Researcher: What is the target?

Modeller: It is a bacterial protein containing a HicB-like antitoxin domain. The site combines a helical face with neighbouring strands and loops, and the binder is an antibody Fv.

Researcher: The target sequence is: MRYTVVFSRCRDRGYQAYFPAFPEITVWYPTERQCRTAAPAALAVHLEGLRALGEPVPDDVEVVQSHVSVPV

The starting antibody, numbered sequentially along each chain, is: VH: QVHLVQSGAEVKEPGSSVTVSCKASGGTFSRASYSWVRQAPGQGLEWMGGIIPRYGYATSAQRFQGRVTFTADESTTTVYMDLSSLRSDDTAVYYCARPDDSLRGGFYSPFGFDLASWGQGTLVTVSS VL: EIVMTQSPATLSLSSGERATLSCRASRSIYIVLAWYQQKPGQAPRLLIYDASLRETGFSARFAGSGSGTEFTLTISSLQSEDSAIYYCQQAYEPLALTFGQGTKVEIK

In silico complex, binder last:
């Protein structure tokens, strides 16, 4: 089972992992390595929880990256 | 800062019931999981079960099923543990505990987390 | 249910020595492991979470490591205030938390 994850650097010197299909999961660690290691653990725990409650498991949400410019 | 304040010590007869309350202040109430953990004299920590008020979901460890009920009152930010059919080996300190809301690193899921905040404990003594 | 097994049951060491506490899970819990310190008459205090992240207020002498089924808490130079019982706890299984039986650390 695969889900999209987005890793981003936080303003306060850390890394965040974001799952578009699961906005309720929070993953944040001081280093990218820690964050990449923790992301699958966070997802696994959450999926186990949804199954235990009999809640529906959402489909993956695809992410498309782009840039938007604004006047300065 | 989350603060958890529990109700006072109780002395109970075998076969009776006890309710221990745990009032939360600080942090978000409904999104947190609240766990109940007991410790008999000279023994280790034993998870009894818990509740997630947002989902109205409560569960208990198998050894307590049929005897324990967990409830929450959002208007008073209080969670409750009701333990029935008390016996002498239910004598213990009963703790409530929950995760912290603050971003201190790590991960959060509504279903799995550490117990950063603990109540002061409530001694329940079941006389023989 | 995920069973957590701690060893040794008691660790009796001299001040300044390195303490090594072990915790084993009956199946993989990834890094979803916490350590607690409990002193007599007190509630447990969260010490380590996510296997290796130290909670605010604890010395860098405390270090957690491991993943999967094998985890270790190390105290690099024991001090008298470290005398306590240490519990590991998994939070991987949703609303089915389990604790190890504890390791008592004593200063000779």
């Amino acid at each position: 089972m695969r889900y999209t994850v987005v890793f981003s650097r936080c303003r306060d010197r850390g890394y965040q992992a974001y799952f578009p299909a699961f906005p309720e999961i929070t993953v944040w660690y001081p280093t990218e390595r820690q964050c990449r290691t923790a992301a699958p653990a966070a997802l696994a725990v959450h999926l186990e929880g949804l199954r235990a409650l009999g809640e529906p498991v959402p489909d993956d949400v695809e992410v498309v990256q782009s840039h938007v410019s604004v006047p300065v | 800062q989350v603060h958890l304040v529990q109700s006072g010590a109780e002395v109970k007869e075998p076969g009776s019931s006890v309710t221990v309350s745990c009032k939360a202040s600080g942090g978000t109430f409904s999104r947190a999981s609240y766990s109940w953990v007991r410790q008999a004299p000279g023994q280790g920590l034993e998870w009894m079960g818990g509740i997630i008020p947002r989902y109205g979901y409560a569960t208990s460890a198998q050894r307590f099923q049929g005897r324990v009920t967990f409830t929450a009152d959002e208007s008073t930010t209080t969670v409750y543990m009701d333990l029935s059919s008390l016996r002498s080996d239910d004598t213990a300190v009963y703790y409530c505990a929950r995760p912290d809301d603050s971003l201190r690193g790590g991960f959060y899921s509504p279903f799995g987390f550490d117990l950063a905040s603990w109540g002061q404990g409530t001694l329940v003594t079941v006389s023989s | 249910e995920i069973v957590m097994t701690q060893s040794p049951a008691t660790l009796s060491l001299s001040s300044g020595e390195r303490a090594t506490l072990s915790c084993r899970a009956s199946r993989s819990i990834y890094i979803v492991l916490a350590w607690y310190q409990q002193k007599p008459g007190q509630a447990p205090r969260l010490l380590i979470y996510d296997a290796s992240l130290r909670e605010t207020g604890f010395s860098a002498r405390f270090a957690g490591s491991g993943s999967g089924t094998e985890f270790t808490l190390t105290i690099s130079s024991l001090q008298s205030e470290d005398s306590a019982i240490y519990y590991c706890q998994q939070a991987y299984e949703p609303l089915a938390l389990t604790f190890g039986q504890g390791t008592k650390v004593e200063i000779k």

How should I read the outcomes?

Modeller: All structures and effects here are computed, with no experimental test behind them. Each variant is compared with the baseline, the best design so far.

Researcher: What does heavy-chain G106Q do?

Modeller: It is predicted to destabilize the complex. Gly106, in CDR-H3, forms a backbone-to-backbone hydrogen bond with target Trp28, whereas the glutamine variant has no reliable placement. A side chain may disturb that close approach.

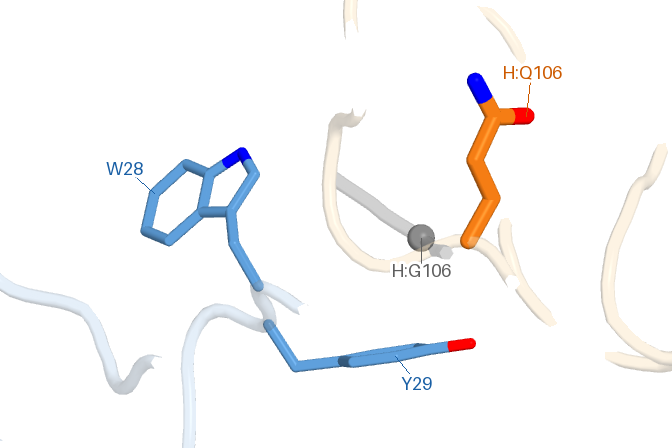
Heavy-chain G106Q overlaid on the baseline pose near target Trp28 and Tyr29, with old side chains gray, new ones orange and target residues blue. Each close-up shows one of several predicted models, with close polar atoms joined by dashes; only those that persist from model to model count as bonds in the text.

Researcher: And heavy-chain R104F with light-chain V32Y?

Modeller: The calculation strongly disfavors the pair. Heavy-chain Arg104 has no consistent contact, while light-chain Val32, in CDR-L1, rests on target Val45. The variant's position is uncertain. Tyrosine could crowd the helix, but either edit could be responsible.

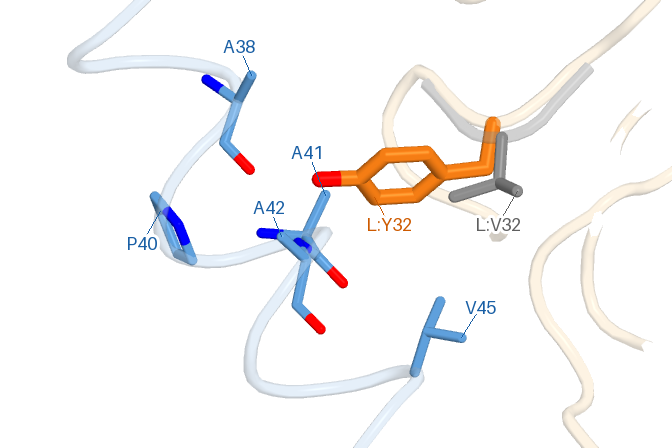
Light-chain V32Y overlaid on the baseline pose near target Ala38, Ala41 and Val45.

Researcher: How about heavy-chain G106T?

Modeller: It is predicted to be very harmful. No dependable model preserves the backbone bond to target Trp28. Branched threonine probably restricts a loop shape that glycine adopts easily.

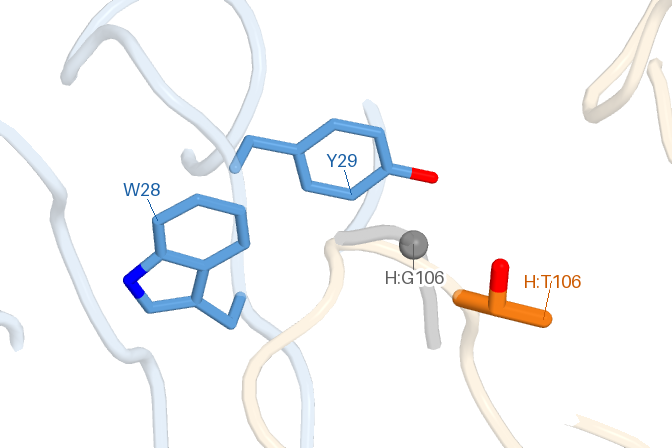
Heavy-chain G106T beside target Trp28 and Tyr29.

Researcher: What about heavy-chain F107Y?

Modeller: It is predicted to impair binding, though with some doubt. Phe107 nestles among target Val27, Ala41, Ala42 and Val45, and the tyrosine variant cannot be placed securely. An added hydroxyl may suit this nonpolar pocket poorly.

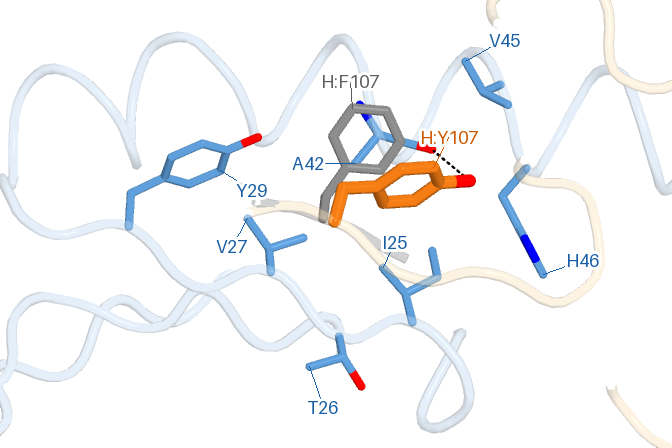
Heavy-chain F107Y among target Val27, Ala42, Val45 and His46.

Researcher: How does heavy-chain G112P fare?

Modeller: The calculation disfavors it. Gly112 only grazes target Val45, yet proline leaves the binding geometry unresolved. So light a contact explains little; proline may constrain CDR-H3 awkwardly.

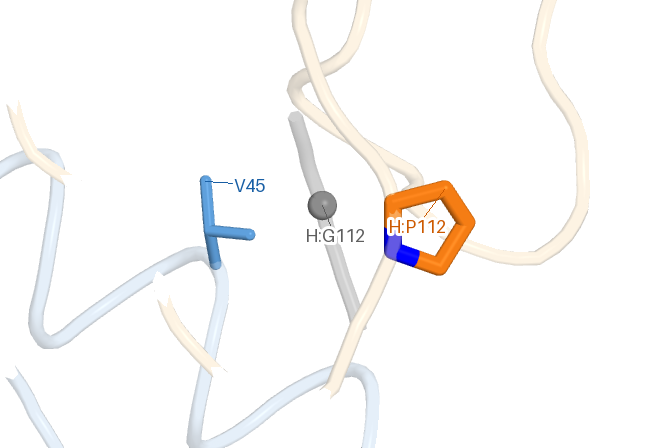
Heavy-chain G112P near target Val45.

Researcher: And heavy-chain P110V?

Modeller: This edit is predicted to be harmful. Pro110 lies against target Glu24 and His46, while valine yields no trustworthy arrangement. The proline ring plausibly both fits there and holds the loop's shape.

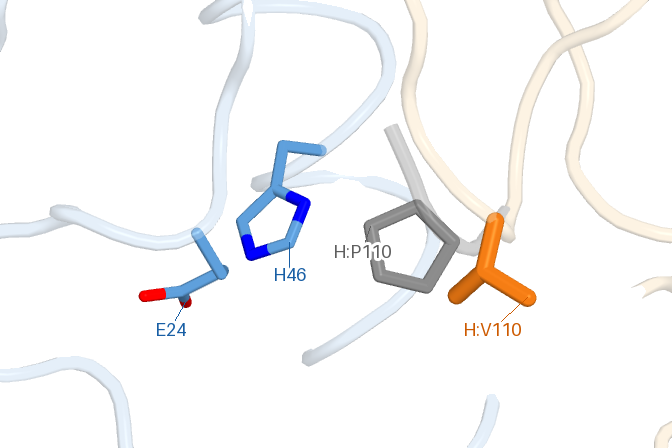
Heavy-chain P110V beside target Glu24 and His46.

Researcher: What happens with heavy-chain G106Y?

Modeller: It is predicted to destabilize the complex severely, and the antibody's placement becomes uncertain. Glutamine, threonine and tyrosine all fare poorly, suggesting that the backbone pairing with target Trp28 needs glycine's small size or flexibility.

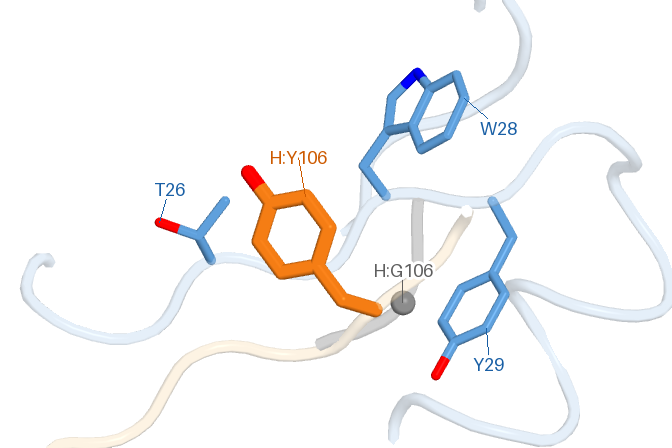
Heavy-chain G106Y near target Thr26, Trp28 and Tyr29.

Researcher: What of heavy-chain S109G with light-chain D50Q?

Modeller: Together they are predicted to impair binding greatly. Heavy-chain Ser109 hydrogen-bonds to target His46, and light-chain Asp50, in CDR-L2, to target Tyr29. Both bonding groups are replaced and no convincing pose emerges, but the edits' shares cannot be separated.

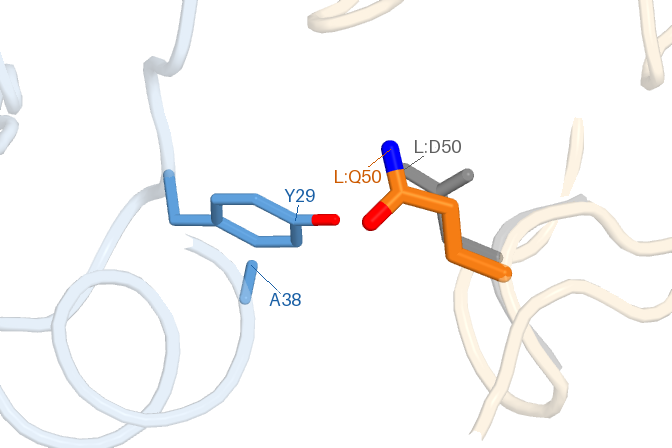
Light-chain D50Q overlaid on the baseline pose near target Tyr29 and Ala38.

Researcher: And light-chain Y30D?

Modeller: It is strongly disfavored by the calculation. Tyr30, in CDR-L1, covers target Ala41 and Ala44; with aspartate, the fit is unresolved. A short, charged side chain is probably a poor partner for these methyl groups.

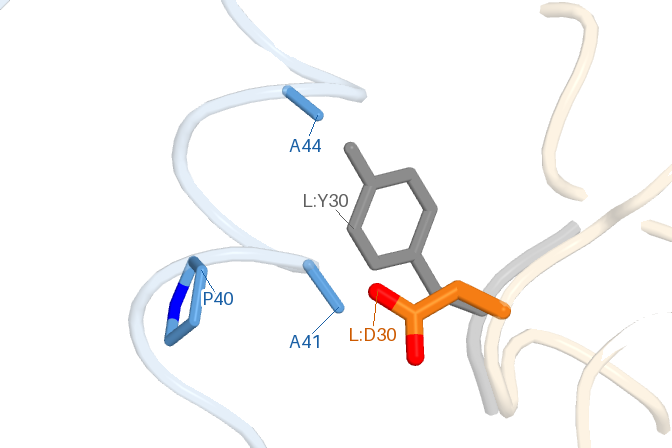
Light-chain Y30D overlaid on the baseline pose near target Pro40, Ala41 and Ala44.

Researcher: What does heavy-chain S109T do?

Modeller: It is predicted to stabilize the complex greatly, and becomes the baseline. Serine's hydrogen bond to target His46 gives way to threonine packing against that residue, and light-chain Leu53 gains contact with target Gln34. The extra methyl may fill space or steady the loop, apparently outweighing the bond.

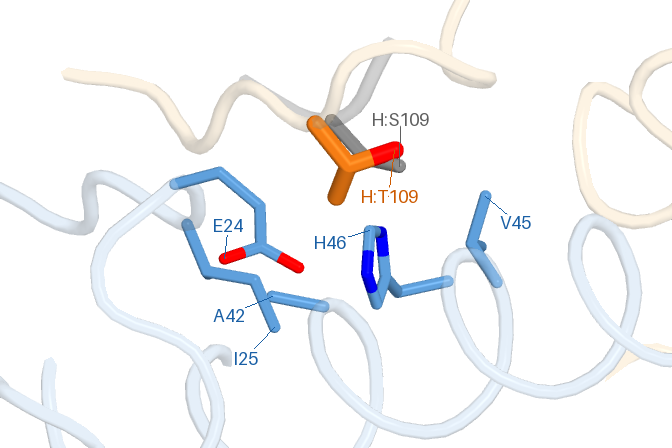
Heavy-chain S109T near target Glu24, Val45 and His46.

Researcher: How about light-chain Y30L?

Modeller: It is predicted to improve binding and is carried forward. In the baseline, Tyr30 touches target Ala44; leucine sits on target Ala41 instead. Given the aspartate result, this patch seems to prefer nonpolar contact without needing a ring.

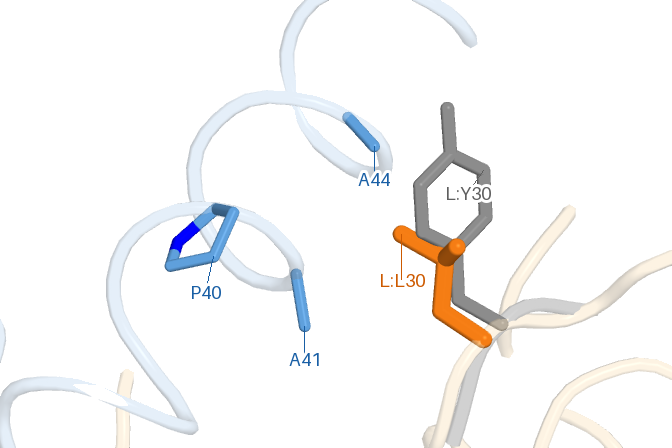
Light-chain Y30L beside target Pro40, Ala41 and Ala44.

Researcher: And heavy-chain F111Y?

Modeller: It is predicted to be harmless but no gain, so the baseline stays. Both rings lie against target His46, Gly49, Leu50 and Leu53, and the hydroxyl appears to add little.

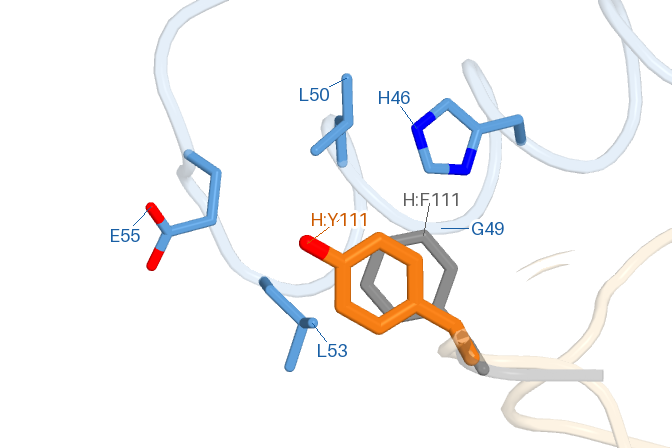
Heavy-chain F111Y near target His46, Gly49, Leu50 and Leu53.

Researcher: What about heavy-chain P110H?

Modeller: The calculation weighs heavily against it. Proline's fit against target Glu24 and His46 has no reliable counterpart with histidine. As with valine, losing proline's compact, rigid ring may be the cause.

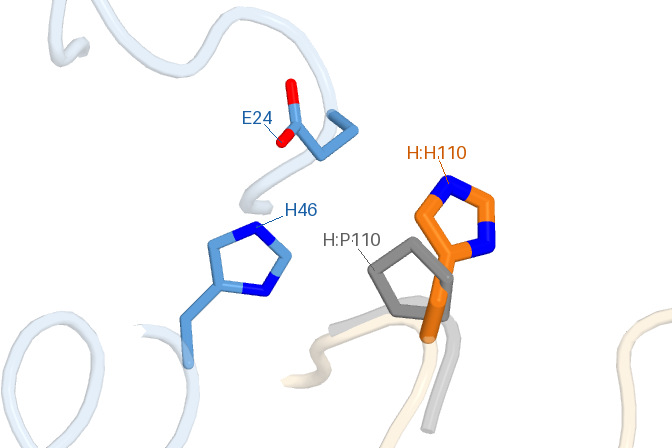
Heavy-chain P110H beside target Glu24 and His46.

Researcher: How does light-chain L53K fare?

Modeller: It is predicted to be very harmful. Leu53, in CDR-L2, leans on target Tyr29 and Gln34, and the lysine variant cannot be positioned with confidence. A flexible, charged chain probably covers the tyrosine ring less well.

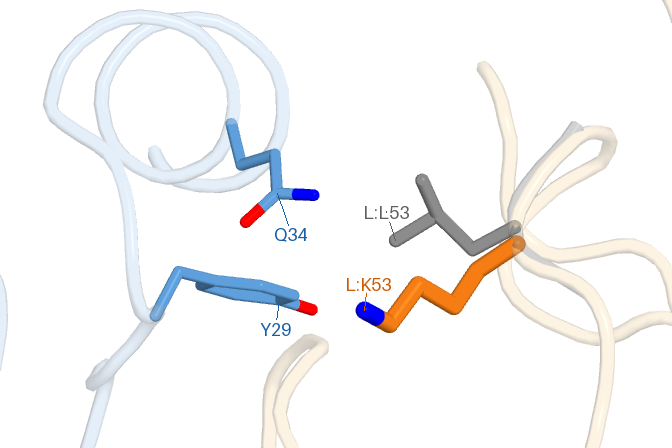
Light-chain L53K overlaid on the baseline pose near target Tyr29 and Gln34.

Researcher: What of heavy-chain G105Y with heavy-chain F111Y?

Modeller: The pair is predicted to be helpful, and both edits enter the baseline. Gly105 only brushes target Trp28, Tyr29 and Pro30, whereas Tyr105 packs against them. Heavy-chain Tyr111 keeps target His46, Leu50 and Leu53 but loses Gly49. Light-chain Ile31 gains target Ala38, while light-chain Leu53, Tyr92 and Pro94 lose target Gln34, Glu48 and Gly49, respectively. Since F111Y alone is neutral, the new ring at heavy-chain 105 probably supplies the gain.

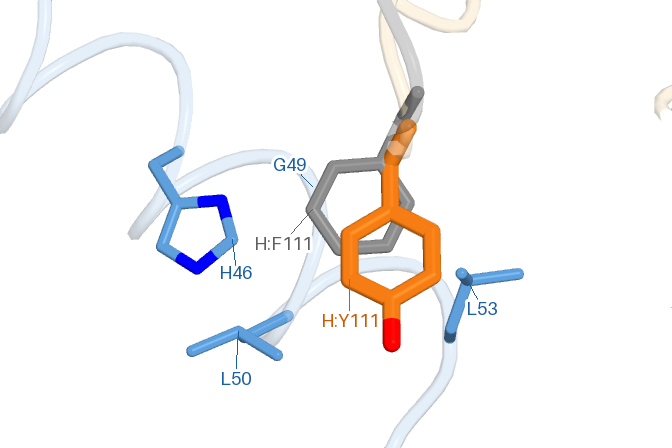
Heavy-chain F111Y against target His46, Gly49, Leu50 and Leu53.

Researcher: And heavy-chain Y111F with light-chain L30I?

Modeller: The calculation shows no real preference, so neither is kept. Heavy-chain Phe111 recovers target Gly49, light-chain Ile30 stays on target Ala41 as leucine does, and heavy-chain Tyr105 reaches target Arg13. These similar side chains seem to do similar jobs.

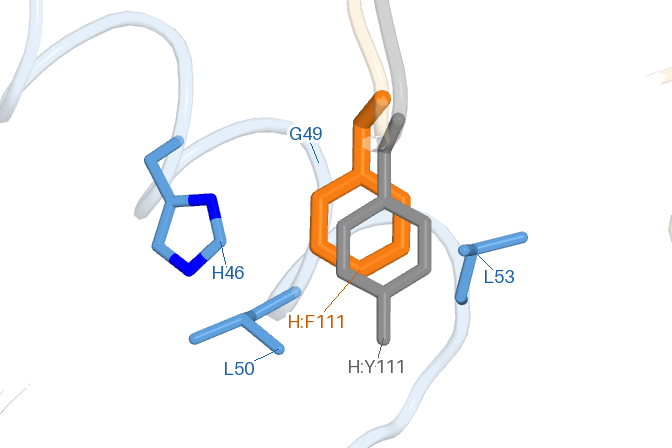
Heavy-chain Y111F near target His46, Gly49, Leu50 and Leu53.

Researcher: What about heavy-chain R104W with heavy-chain F107I?

Modeller: Predicted binding is essentially unchanged, and the baseline stands. Arg104 skims target Trp28, while Trp104 packs against target Arg13 and forms a backbone hydrogen bond to it. Heavy-chain Leu103 and Tyr105 also engage that arginine. Heavy-chain Ile107 keeps target Ala41 and Ala42 and adds Ala38, but gives up Val27 and Val45. Gains and losses may cancel, though neither edit is tested alone.

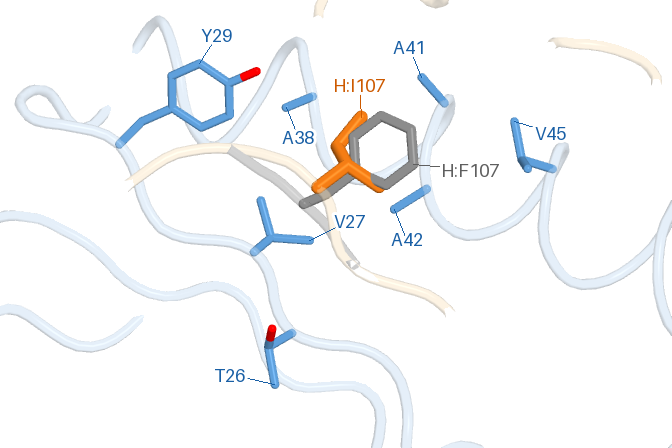
Heavy-chain F107I among target Val27, Ala38, Ala41, Ala42 and Val45.

Researcher: And heavy-chain Y111V?

Modeller: It is predicted to destabilize the complex sharply and is not kept. Tyrosine covers target His46, Leu50 and Leu53, but valine makes no lasting contact and the antibody shifts. Heavy-chain Tyr105 loses target Trp28, Tyr29 and Pro30, while heavy-chain Arg104 picks up target Tyr29 and light-chain Pro94 target Gly49. Valine seems too short to anchor the loop as either aromatic ring does.

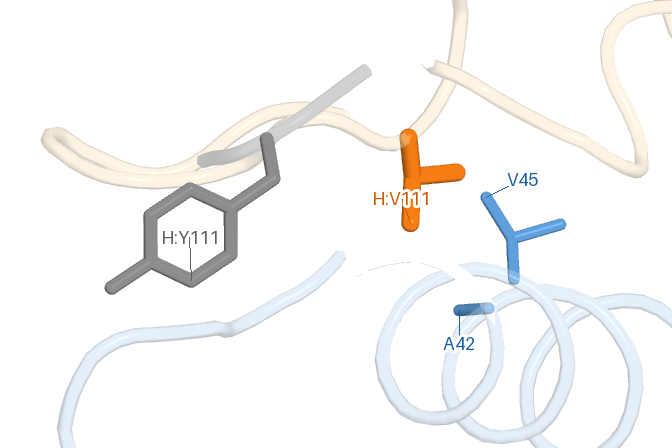
Heavy-chain Y111V near target Ala42 and Val45, with the old binder overlaid on the new pose.

Researcher: Which design comes out best overall?

Modeller: The one carrying heavy-chain G105Y, S109T and F111Y with light-chain Y30L. The calculation favors it far above the start and models its interface confidently.

Its sequence is: VH: QVHLVQSGAEVKEPGSSVTVSCKASGGTFSRASYSWVRQAPGQGLEWMGGIIPRYGYATSAQRFQGRVTFTADESTTTVYMDLSSLRSDDTAVYYCARPDDSLRYGFYTPYGFDLASWGQGTLVTVSS VL: EIVMTQSPATLSLSSGERATLSCRASRSILIVLAWYQQKPGQAPRLLIYDASLRETGFSARFAGSGSGTEFTLTISSLQSEDSAIYYCQQAYEPLALTFGQGTKVEIK

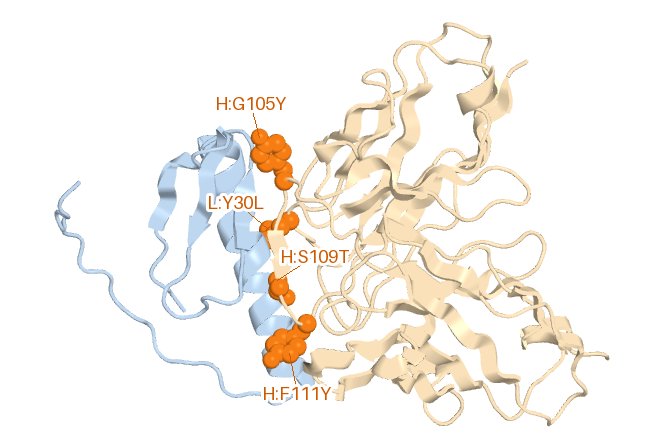
The final complex, with the target pale blue, the binder pale orange and side chains that differ from the start as orange spheres.

Researcher: So what does this target want from a binder?

Modeller: The predictions favor a CDR-H3 that pairs with the target's strand and packs against its helical face. In the heavy chain, that means Gly106 and Tyr108 making backbone bonds to target Trp28 and Thr26, with Tyr105 over target Trp28, Tyr29 and Pro30. It also means a nonpolar residue at 107 near target Ala41 and Ala42, Thr109 and Pro110 against target His46, and phenylalanine or tyrosine at 111 over target Leu50 and Leu53.

In the light chain, they favor a nonpolar side chain such as leucine at 30, on target Ala41, and Leu53 on target Tyr29. Light-chain Val32 and Asp50 also hold their contacts, though their individual importance is unresolved.

The predictions argue against replacing heavy-chain Gly106 or Pro110, putting proline at heavy-chain 112, shrinking heavy-chain 111, introducing charge at light-chain 30 or 53 and, less certainly, adding a hydroxyl to heavy-chain Phe107.